The starting design was a nanobody (VHH) directed at a Streptomyces PTS sugar transporter, possibly a single domain of it.

Target: MPDPEENAPDIDGIIKGLGGPENVQDSSTHNHDLLVVVRDVSLVDEGALKAAGAAKVSRHSETSSFKIAIGPDVDAVVWAIES

Starting nanobody: EVQLVESGGGLVQPGGSLRLSCAASGRTFSIAGMAWFRQAPGQEREFVAGITLRTGTTLYADSVRGRFTNSRDNSKNTLYLQMNSLRAEDTAVYYCAANELLGNSPGKYRRRKLYWGQGTLVTVSS

Here is the predicted structure of the unmutated complex.
């Protein structure tokens, strides 16, 4: 039987890959995607985000906005950021 | 170390109600958020409801909004999930989770550690 943590995103890893909770200016969700605006784009580590469970990381043009494919537990990431 | 213990699961008919409890013990003063997740057989675990302890903000999955209410007892480190208007698709093992902010560094970054309870089974069946 699956472990309750199987296929869950590494929430701490996602937050760290975004440069920490202080680097997140705004966060929301759409379907299974995390939508974030960051303060300092240079702190965003796309490799770390993928290692933590993001399937895809997309930056909107040259803005500080990112769309991160997380999956069905994406609200848990917002919960953890806002905590 | 933080320990989480769920209770309140059981068998209920559609349209019925249950209240789940999650008692946190151990090093609880550093918990920043608590939440409920669930996992049905053959399905991925999904977020149900969460609360941030600093602001009291509550977050709900769309599938439960309006039917489930997350709350906590400030004096007891206990998270509750009131589940009303239950449906067959709510059948799952429900897990309590907590995120702990580690360290007390003067800097802004604090590492998060996620704790899980053992789960409590909710079965909704006629």
């Amino acid at each position: 039987m699956p472990d309750p943590e199987e296929n869950a995103p590494d929430i701490d890893g996602i937050i760290k890959g975004l440069g920490g909770p202080e680097n997140v200016q705004d966060s929301s969700t759409h379907n299974h995607d995390l939508l974030v605006v960051v303060r300092d784009v240079s702190l965003v580590d796309e490799g770390a985000l993928k290692a933590a469970g993001a399937a895809k990381v997309s930056r909107h043009s040259e803005t500080s906005s990112f769309k991160i494919a997380i999956g069905p537990d994406v609200d848990a990431v917002v919960w953890a950021i806002e905590s | 170390e933080v320990q989480l213990v769920e209770s309140g699961g059981g068998l209920v008919q559609p349209g019925g109600s249950l209240r789940l409890s999650c008692a946190a013990s151990g090093r609880t003063f550093s918990i920043a958020g608590m939440a409920w997740f669930r996992q049905a057989p053959g399905q991925e675990r999904e977020f149900v409801a969460g609360i941030t302890l600093r602001t009291g903000t509550t977050l709900y999955a769309d599938s439960v909004r309006g039917r489930f209410t997350n709350s906590r007892d400030n004096s007891k480190n206990t998270l509750y999930l009131q589940m009303n208007s239950l449906r067959a698709e709510d059948t799952a093992v429900y897990y309590c989770a907590a995120n702990e902010l580690l360290g007390n560094s003067p800097g802004k970054y604090r590492r998060r550690k996620l704790y899980w309870g053992q789960g409590t089974l909710v079965t909704v069946s006629s």

Residues are numbered sequentially along each chain, not by an antibody scheme. The nanobody lay against the target helix carrying W79, surrounding that side chain with its own A35, F37, F47, L59, N99 and L114. CDR3 reached target D12, I15 and P21, while framework R45, Y95 and W116 met the target's N-terminal loop.

All structures and binding effects described here were predicted by computation, not measured. Each trial made substitutions in the template, meaning the top-ranked nanobody at that point.

## Trial 1

N99→W/R111→F altered CDR3, where N99 lay against target W79 and R111 grazed target D12. The variant ranked far worse than the starting design and could not be placed reliably. A second tryptophan may have been too bulky beside W79, although the phenylalanine could also have contributed.

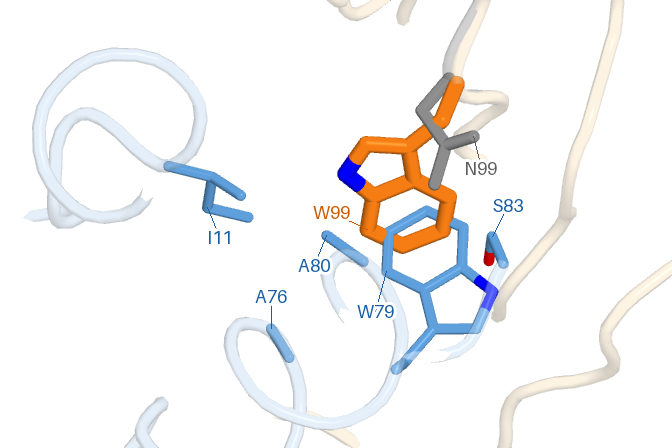
N99→W overlaid on the template's pose near target W79 and A80, with the old side chain gray, the new one orange and target residues blue. Only one of the repeated predictions is pictured each time, with dashes for its possible hydrogen bonds; only those that persist from model to model count as bonds in the text.

## Trial 2

In G50→F/R112→L/L114→T, G50 of CDR2 had skimmed target W79 and L114 of CDR3 had rested on it. R112 had touched target I15 and P21 and hydrogen-bonded to D12 and A80. This combination scored far below the template, with no dependable pose. Crowding at 50 or reduced nonpolar cover at 114 could have disturbed the fit around W79.

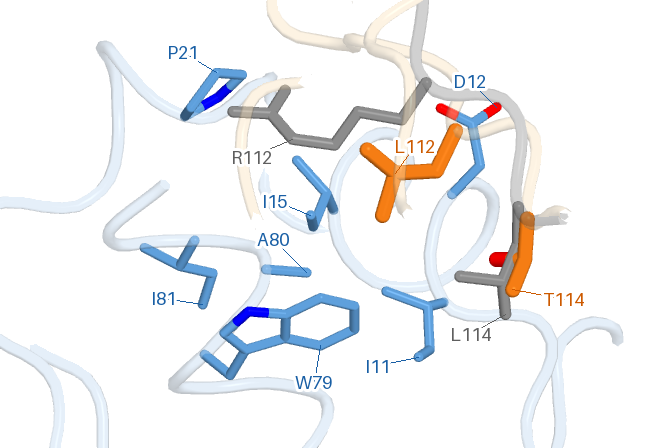
R112→L/L114→T overlaid on the template's pose near target D12, I15 and W79.

## Trial 3

N99→L/R112→Y/K113→E replaced the asparagine beside target W79, the arginine spanning target D12, I15, P21 and A80, and a CDR3 lysine without steady contact. The variant ranked better and became the template.

L99 touched both W79 and A80. Y112 kept the backbone hydrogen bond to D12 and lay against D12, I15 and A80, while E113 stayed clear of the target. Nanobody R45 gained a salt bridge to target D73. Leucine and tyrosine plausibly suited this largely nonpolar patch, but their individual contributions were not separated.

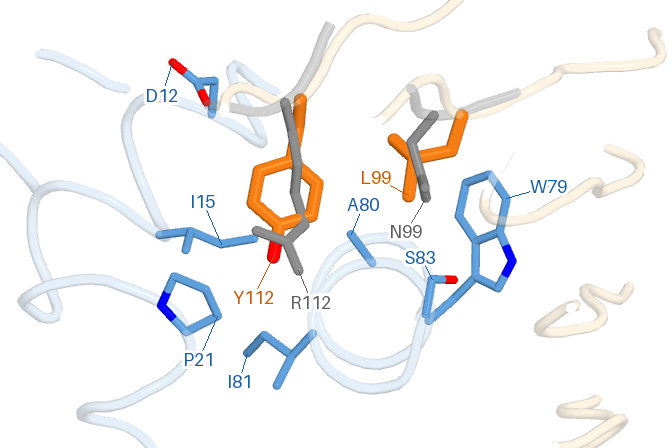
N99→L/R112→Y beside target D12, I15, W79 and A80.

## Trial 4

T52→V/E113→F changed a CDR2 threonine touching target E82 and S83, along with the glutamate that had no stable contact. The pair was expected to reduce affinity sharply, and no reliable complex emerged. Valine removed a hydroxyl near polar target groups, but the contacts did not establish the cause.

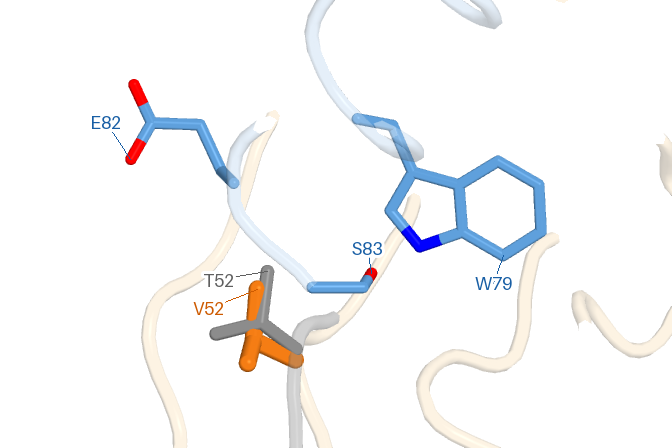
T52→V overlaid on the template's pose near target W79, E82 and S83.

## Trial 5

G50→S/Y109→P replaced the glycine at the edge of target W79 and a CDR3 tyrosine that hydrogen-bonded to target D12 and touched K16, G20 and P21. It scored far below the template, and its placement was uncertain. Proline may have distorted the loop, or even serine may have been too large at 50.

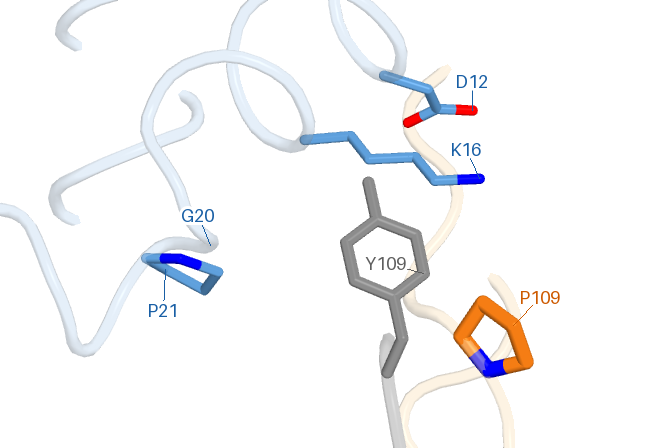
Y109→P near target D12, K16, G20 and P21.

## Trial 6

Before T52→V/L99→G/R111→D, T52 touched target E82 and S83, L99 covered W79 and A80, and R111 leaned on D12. The variant ranked far worse, without a trustworthy pose. Glycine removed the side chain covering W79, a plausible cost, though the other substitutions could have shared responsibility.

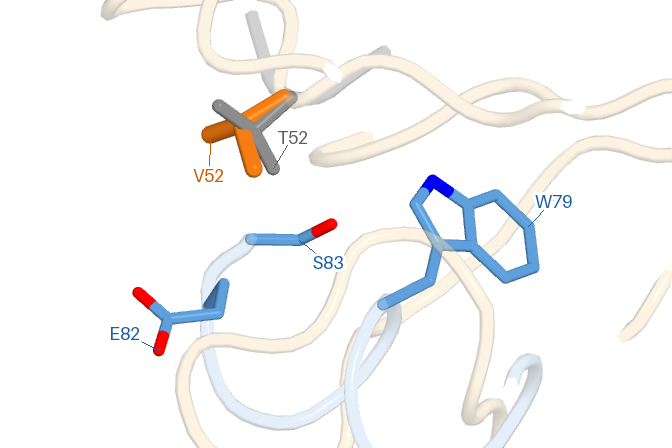
T52→V overlaid on the template's pose beside target E82 and S83.

## Trial 7

G50→N/R111→K/Y112→F involved the glycine bordering target W79, the arginine on D12 and the tyrosine against D12, I15 and A80. A large reduction in affinity was expected, and the binding pose was unresolved. Both CDR3 changes were conservative, so suspicion fell on the added side chain at 50.

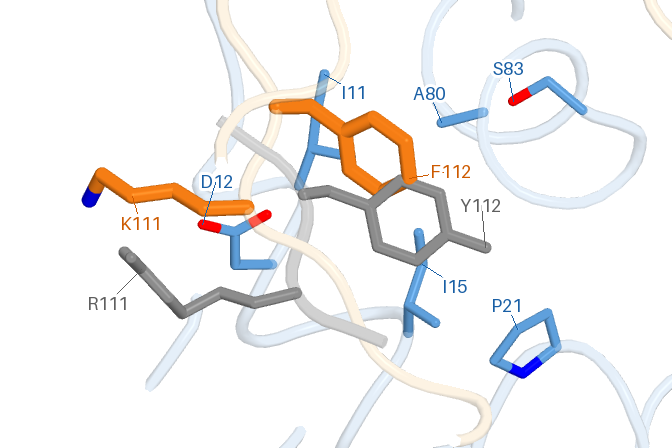
R111→K/Y112→F near target D12, I15 and A80.

## Trial 8

R54→I/L99→F replaced a CDR2 arginine hydrogen-bonded to the backbone of target E82 and S83, and the leucine on W79 and A80. The pair scored far below the template and gave no convincing complex. Isoleucine could not reproduce those side-chain hydrogen bonds, and phenylalanine may have crowded W79.

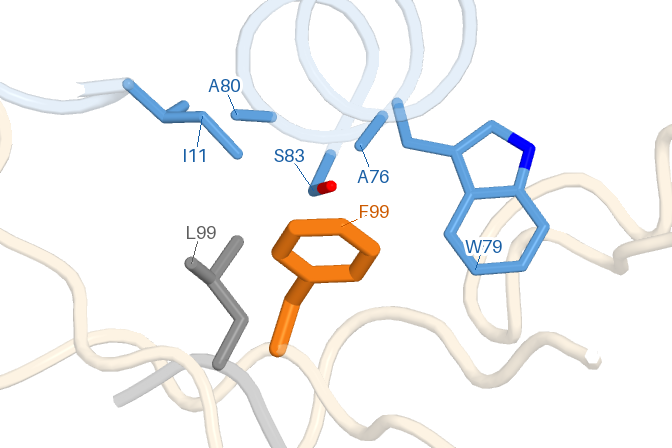
L99→F near target A76, W79 and A80.

## Trial 9

With A35→F/R54→T, the residues replaced were a CDR1 alanine directly against target W79 and the arginine bonded to the E82 and S83 backbone. The result ranked far worse and could not be positioned with confidence. A ring at 35 may have taken space that W79 needed, while threonine lacked arginine's reach.

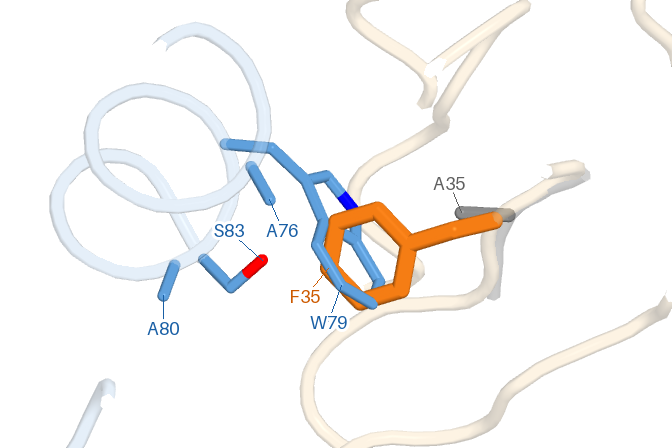
A35→F overlaid on the template's pose near target A76, W79 and A80.

## Trial 10

G50→M/Y112→V exchanged the glycine next to target W79 and the tyrosine covering D12, I15 and A80. The variant scored far below the template, again lacking a reliable pose. Valine offered less surface than tyrosine. Large and small replacements of G50 had now all accompanied a lost pose, suggesting little room there, although none was tested alone.

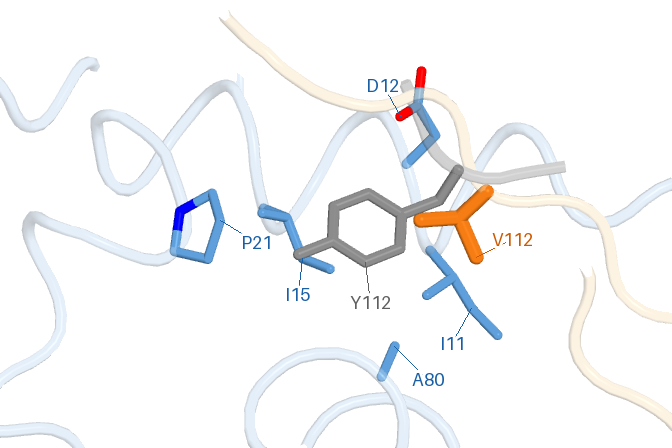
Y112→V near target D12, I15 and A80.

## Trial 11

I51→W/R111→D changed a CDR2 isoleucine whose backbone hydrogen-bonded to target W79, and the arginine resting on target D12. The pair was expected to enhance affinity and was carried forward.

W51 kept the backbone bond, while D111 only brushed D12 and K16. Nanobody R45 gained a hydrogen bond to the backbone of target P9, and E46 met target P72, although R54 and Y109 each lost a hydrogen bond. The local contacts did not explain the gain, which may have come from a shift in the nanobody's seating. Aspartate at 111 was evidently tolerated here, despite its presence in trial 6.

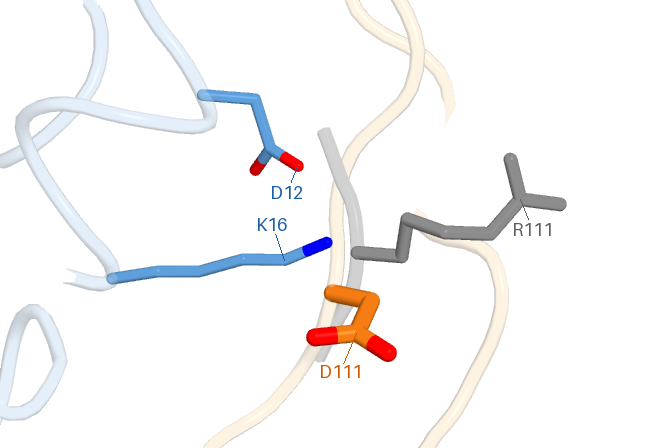
R111→D beside target D12 and K16.

## Trial 12

At T52→I/Y109→K, the threonine had been hydrogen-bonding to the backbone of target E82 and touching S83, while the tyrosine no longer held a steady contact. The variant scored above the template and replaced it.

I52 lay against W79 and E82, and K109 just reached target E22. Nanobody F47 gained a main-chain hydrogen bond with target P72. Extra nonpolar contact with W79 probably outweighed the lost threonine bond, though lysine near the acidic E22 may also have helped.

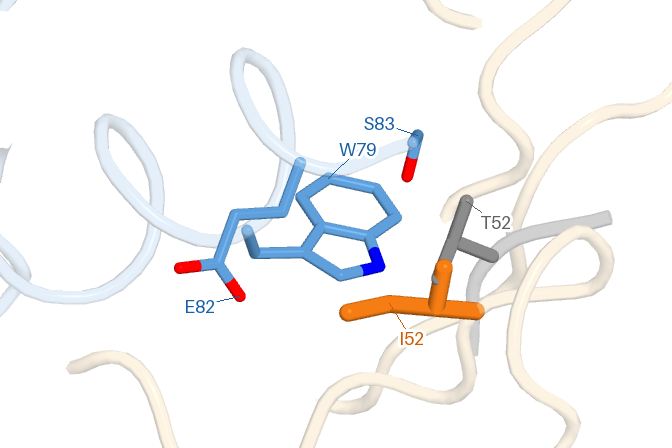
T52→I beside target W79, E82 and S83.

## Trial 13

I52→V/K108→R shortened the isoleucine on target W79 and E82 and replaced a CDR3 lysine grazing E22. It ranked far worse. V52 retained E82 but lost W79, and R108 remained marginal. Nanobody R54 gained a salt bridge to E82, but the F47 bond to target P72 disappeared. Valine was apparently too short to reach W79.

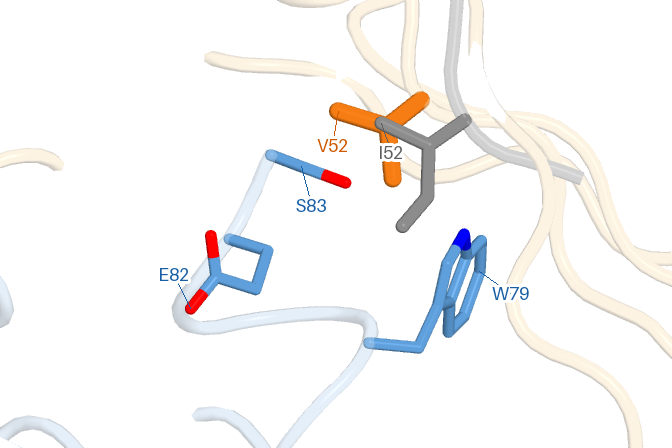
I52→V beside target W79, E82 and S83.

## Trial 14

W51→I/T55→S/P106→D restored the original residue at 51, where the backbone bonded to target W79, and changed T55 in CDR2 and P106 in CDR3, neither in steady contact. The set was expected to reduce affinity greatly.

I51 kept the bond, and S55 and D106 stayed off the target. Nanobody F37, E44 and R45 lost contacts with target D73, P72 and P9, respectively. Tryptophan may have supported the pose indirectly, though losing proline could also have loosened CDR3.

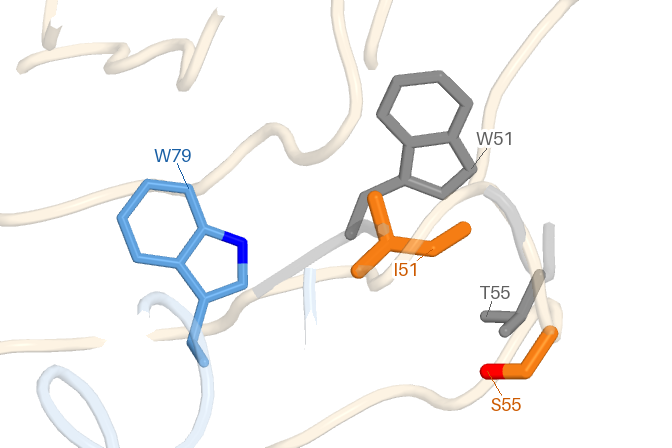
W51→I/T55→S with target W79.

## Trial 15

L99→Y/L114→F put rings in place of the leucines touching target W79 and A80, and I11 and W79, respectively. The variant scored far below the template. Y99 additionally reached S83 and F114 reached D12, but framework contacts with target D73, P72 and P4 were lost. The larger side chains may have levered the framework out of position.

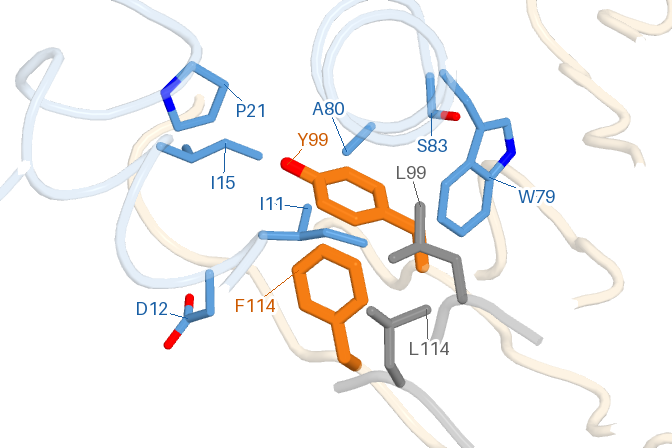
L99→Y/L114→F near target I11, D12, W79 and S83.

## Trial 16

W51→K/R54→G replaced the tryptophan bonded through its backbone to target W79 and the arginine bonded to the E82 backbone. This ranked far worse. K51 preserved its bond, but G54 made no steady contact, and framework contacts with target D73, P72 and P4 were lost. Losing either the arginine's anchor or the tryptophan's bulk could have been responsible.

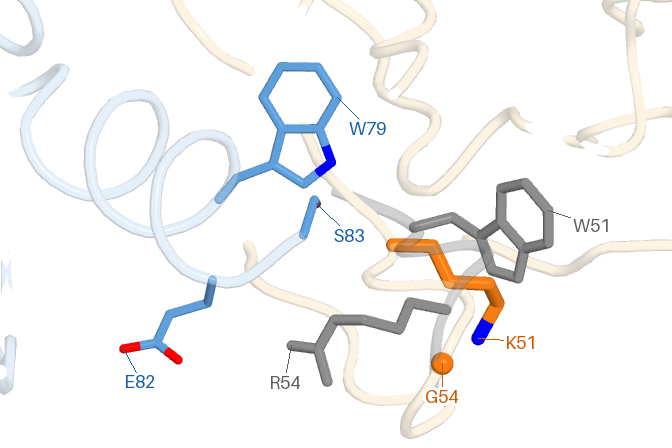
W51→K/R54→G near target W79, E82 and S83.

## Trial 17

W51→I/I52→V changed the neighboring residues that supplied a backbone bond to target W79 and side-chain contact with W79 and E82. A large drop in affinity was expected. I51 held the bond, but V52 touched E82 and S83 without reaching W79. Nanobody E44 lost target P72, as it had whenever W51 was replaced, consistent with an indirect role for tryptophan.

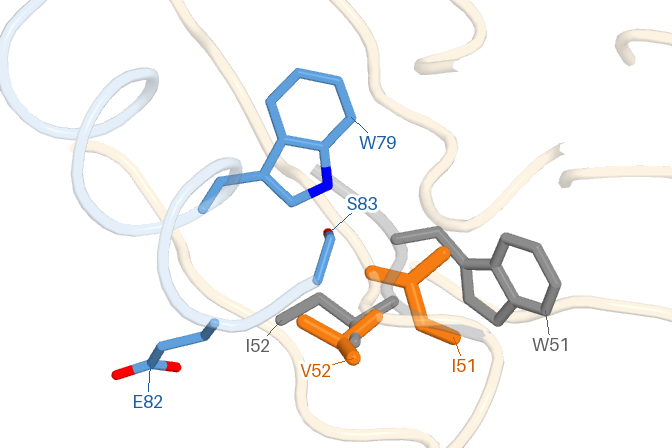
W51→I/I52→V beside target W79, E82 and S83.

## What the predictions favored

The best design came from trial 12 and carried I51→W/T52→I/N99→L/Y109→K/R111→D/R112→Y/K113→E. It ranked far better than the start, with a confidently predicted interface.

Final nanobody: EVQLVESGGGLVQPGGSLRLSCAASGRTFSIAGMAWFRQAPGQEREFVAGWILRTGTTLYADSVRGRFTNSRDNSKNTLYLQMNSLRAEDTAVYYCAALELLGNSPGKKRDYELYWGQGTLVTVSS

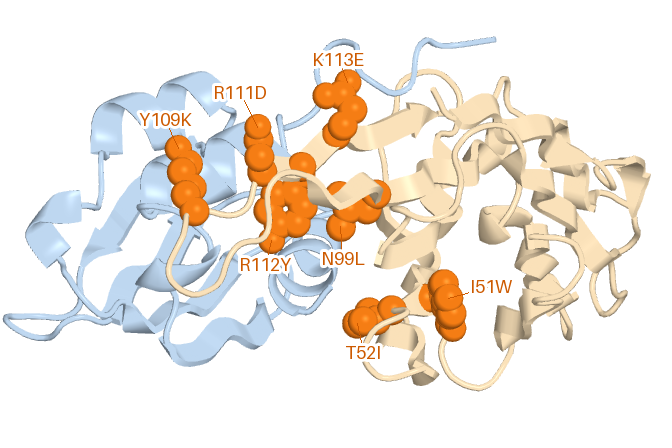
The final complex, with the target pale blue, the nanobody pale orange and side chains differing from the start as orange spheres.

The predictions favored a close nonpolar fit around target W79, built from nanobody A35, F37, F47, I52, L59, L99 and L114. Small residues were preferred at 35 and 50, leucine at 99 and 114, and isoleucine at 52. Tryptophan was favored at 51, although its contact ran through the backbone, and tyrosine at 112 covered target I15, P21 and A80.

Around that core, nanobody arginines suited the acidic rim: R45 paired with target D73, R110 paired with E22, and R54 bonded to the E82 backbone. Framework R45, Y95 and W116 held the N-terminal loop around target P4. Nanobody D111 sat near the like-charged target D12, so it was no clear asset.

Since substitutions were always combined, the warnings remained inferences. The predictions argued against any side chain at 50, aromatic rings at 35, 99 or 114, glycine at 99, valine at 52, and replacing W51 or R54.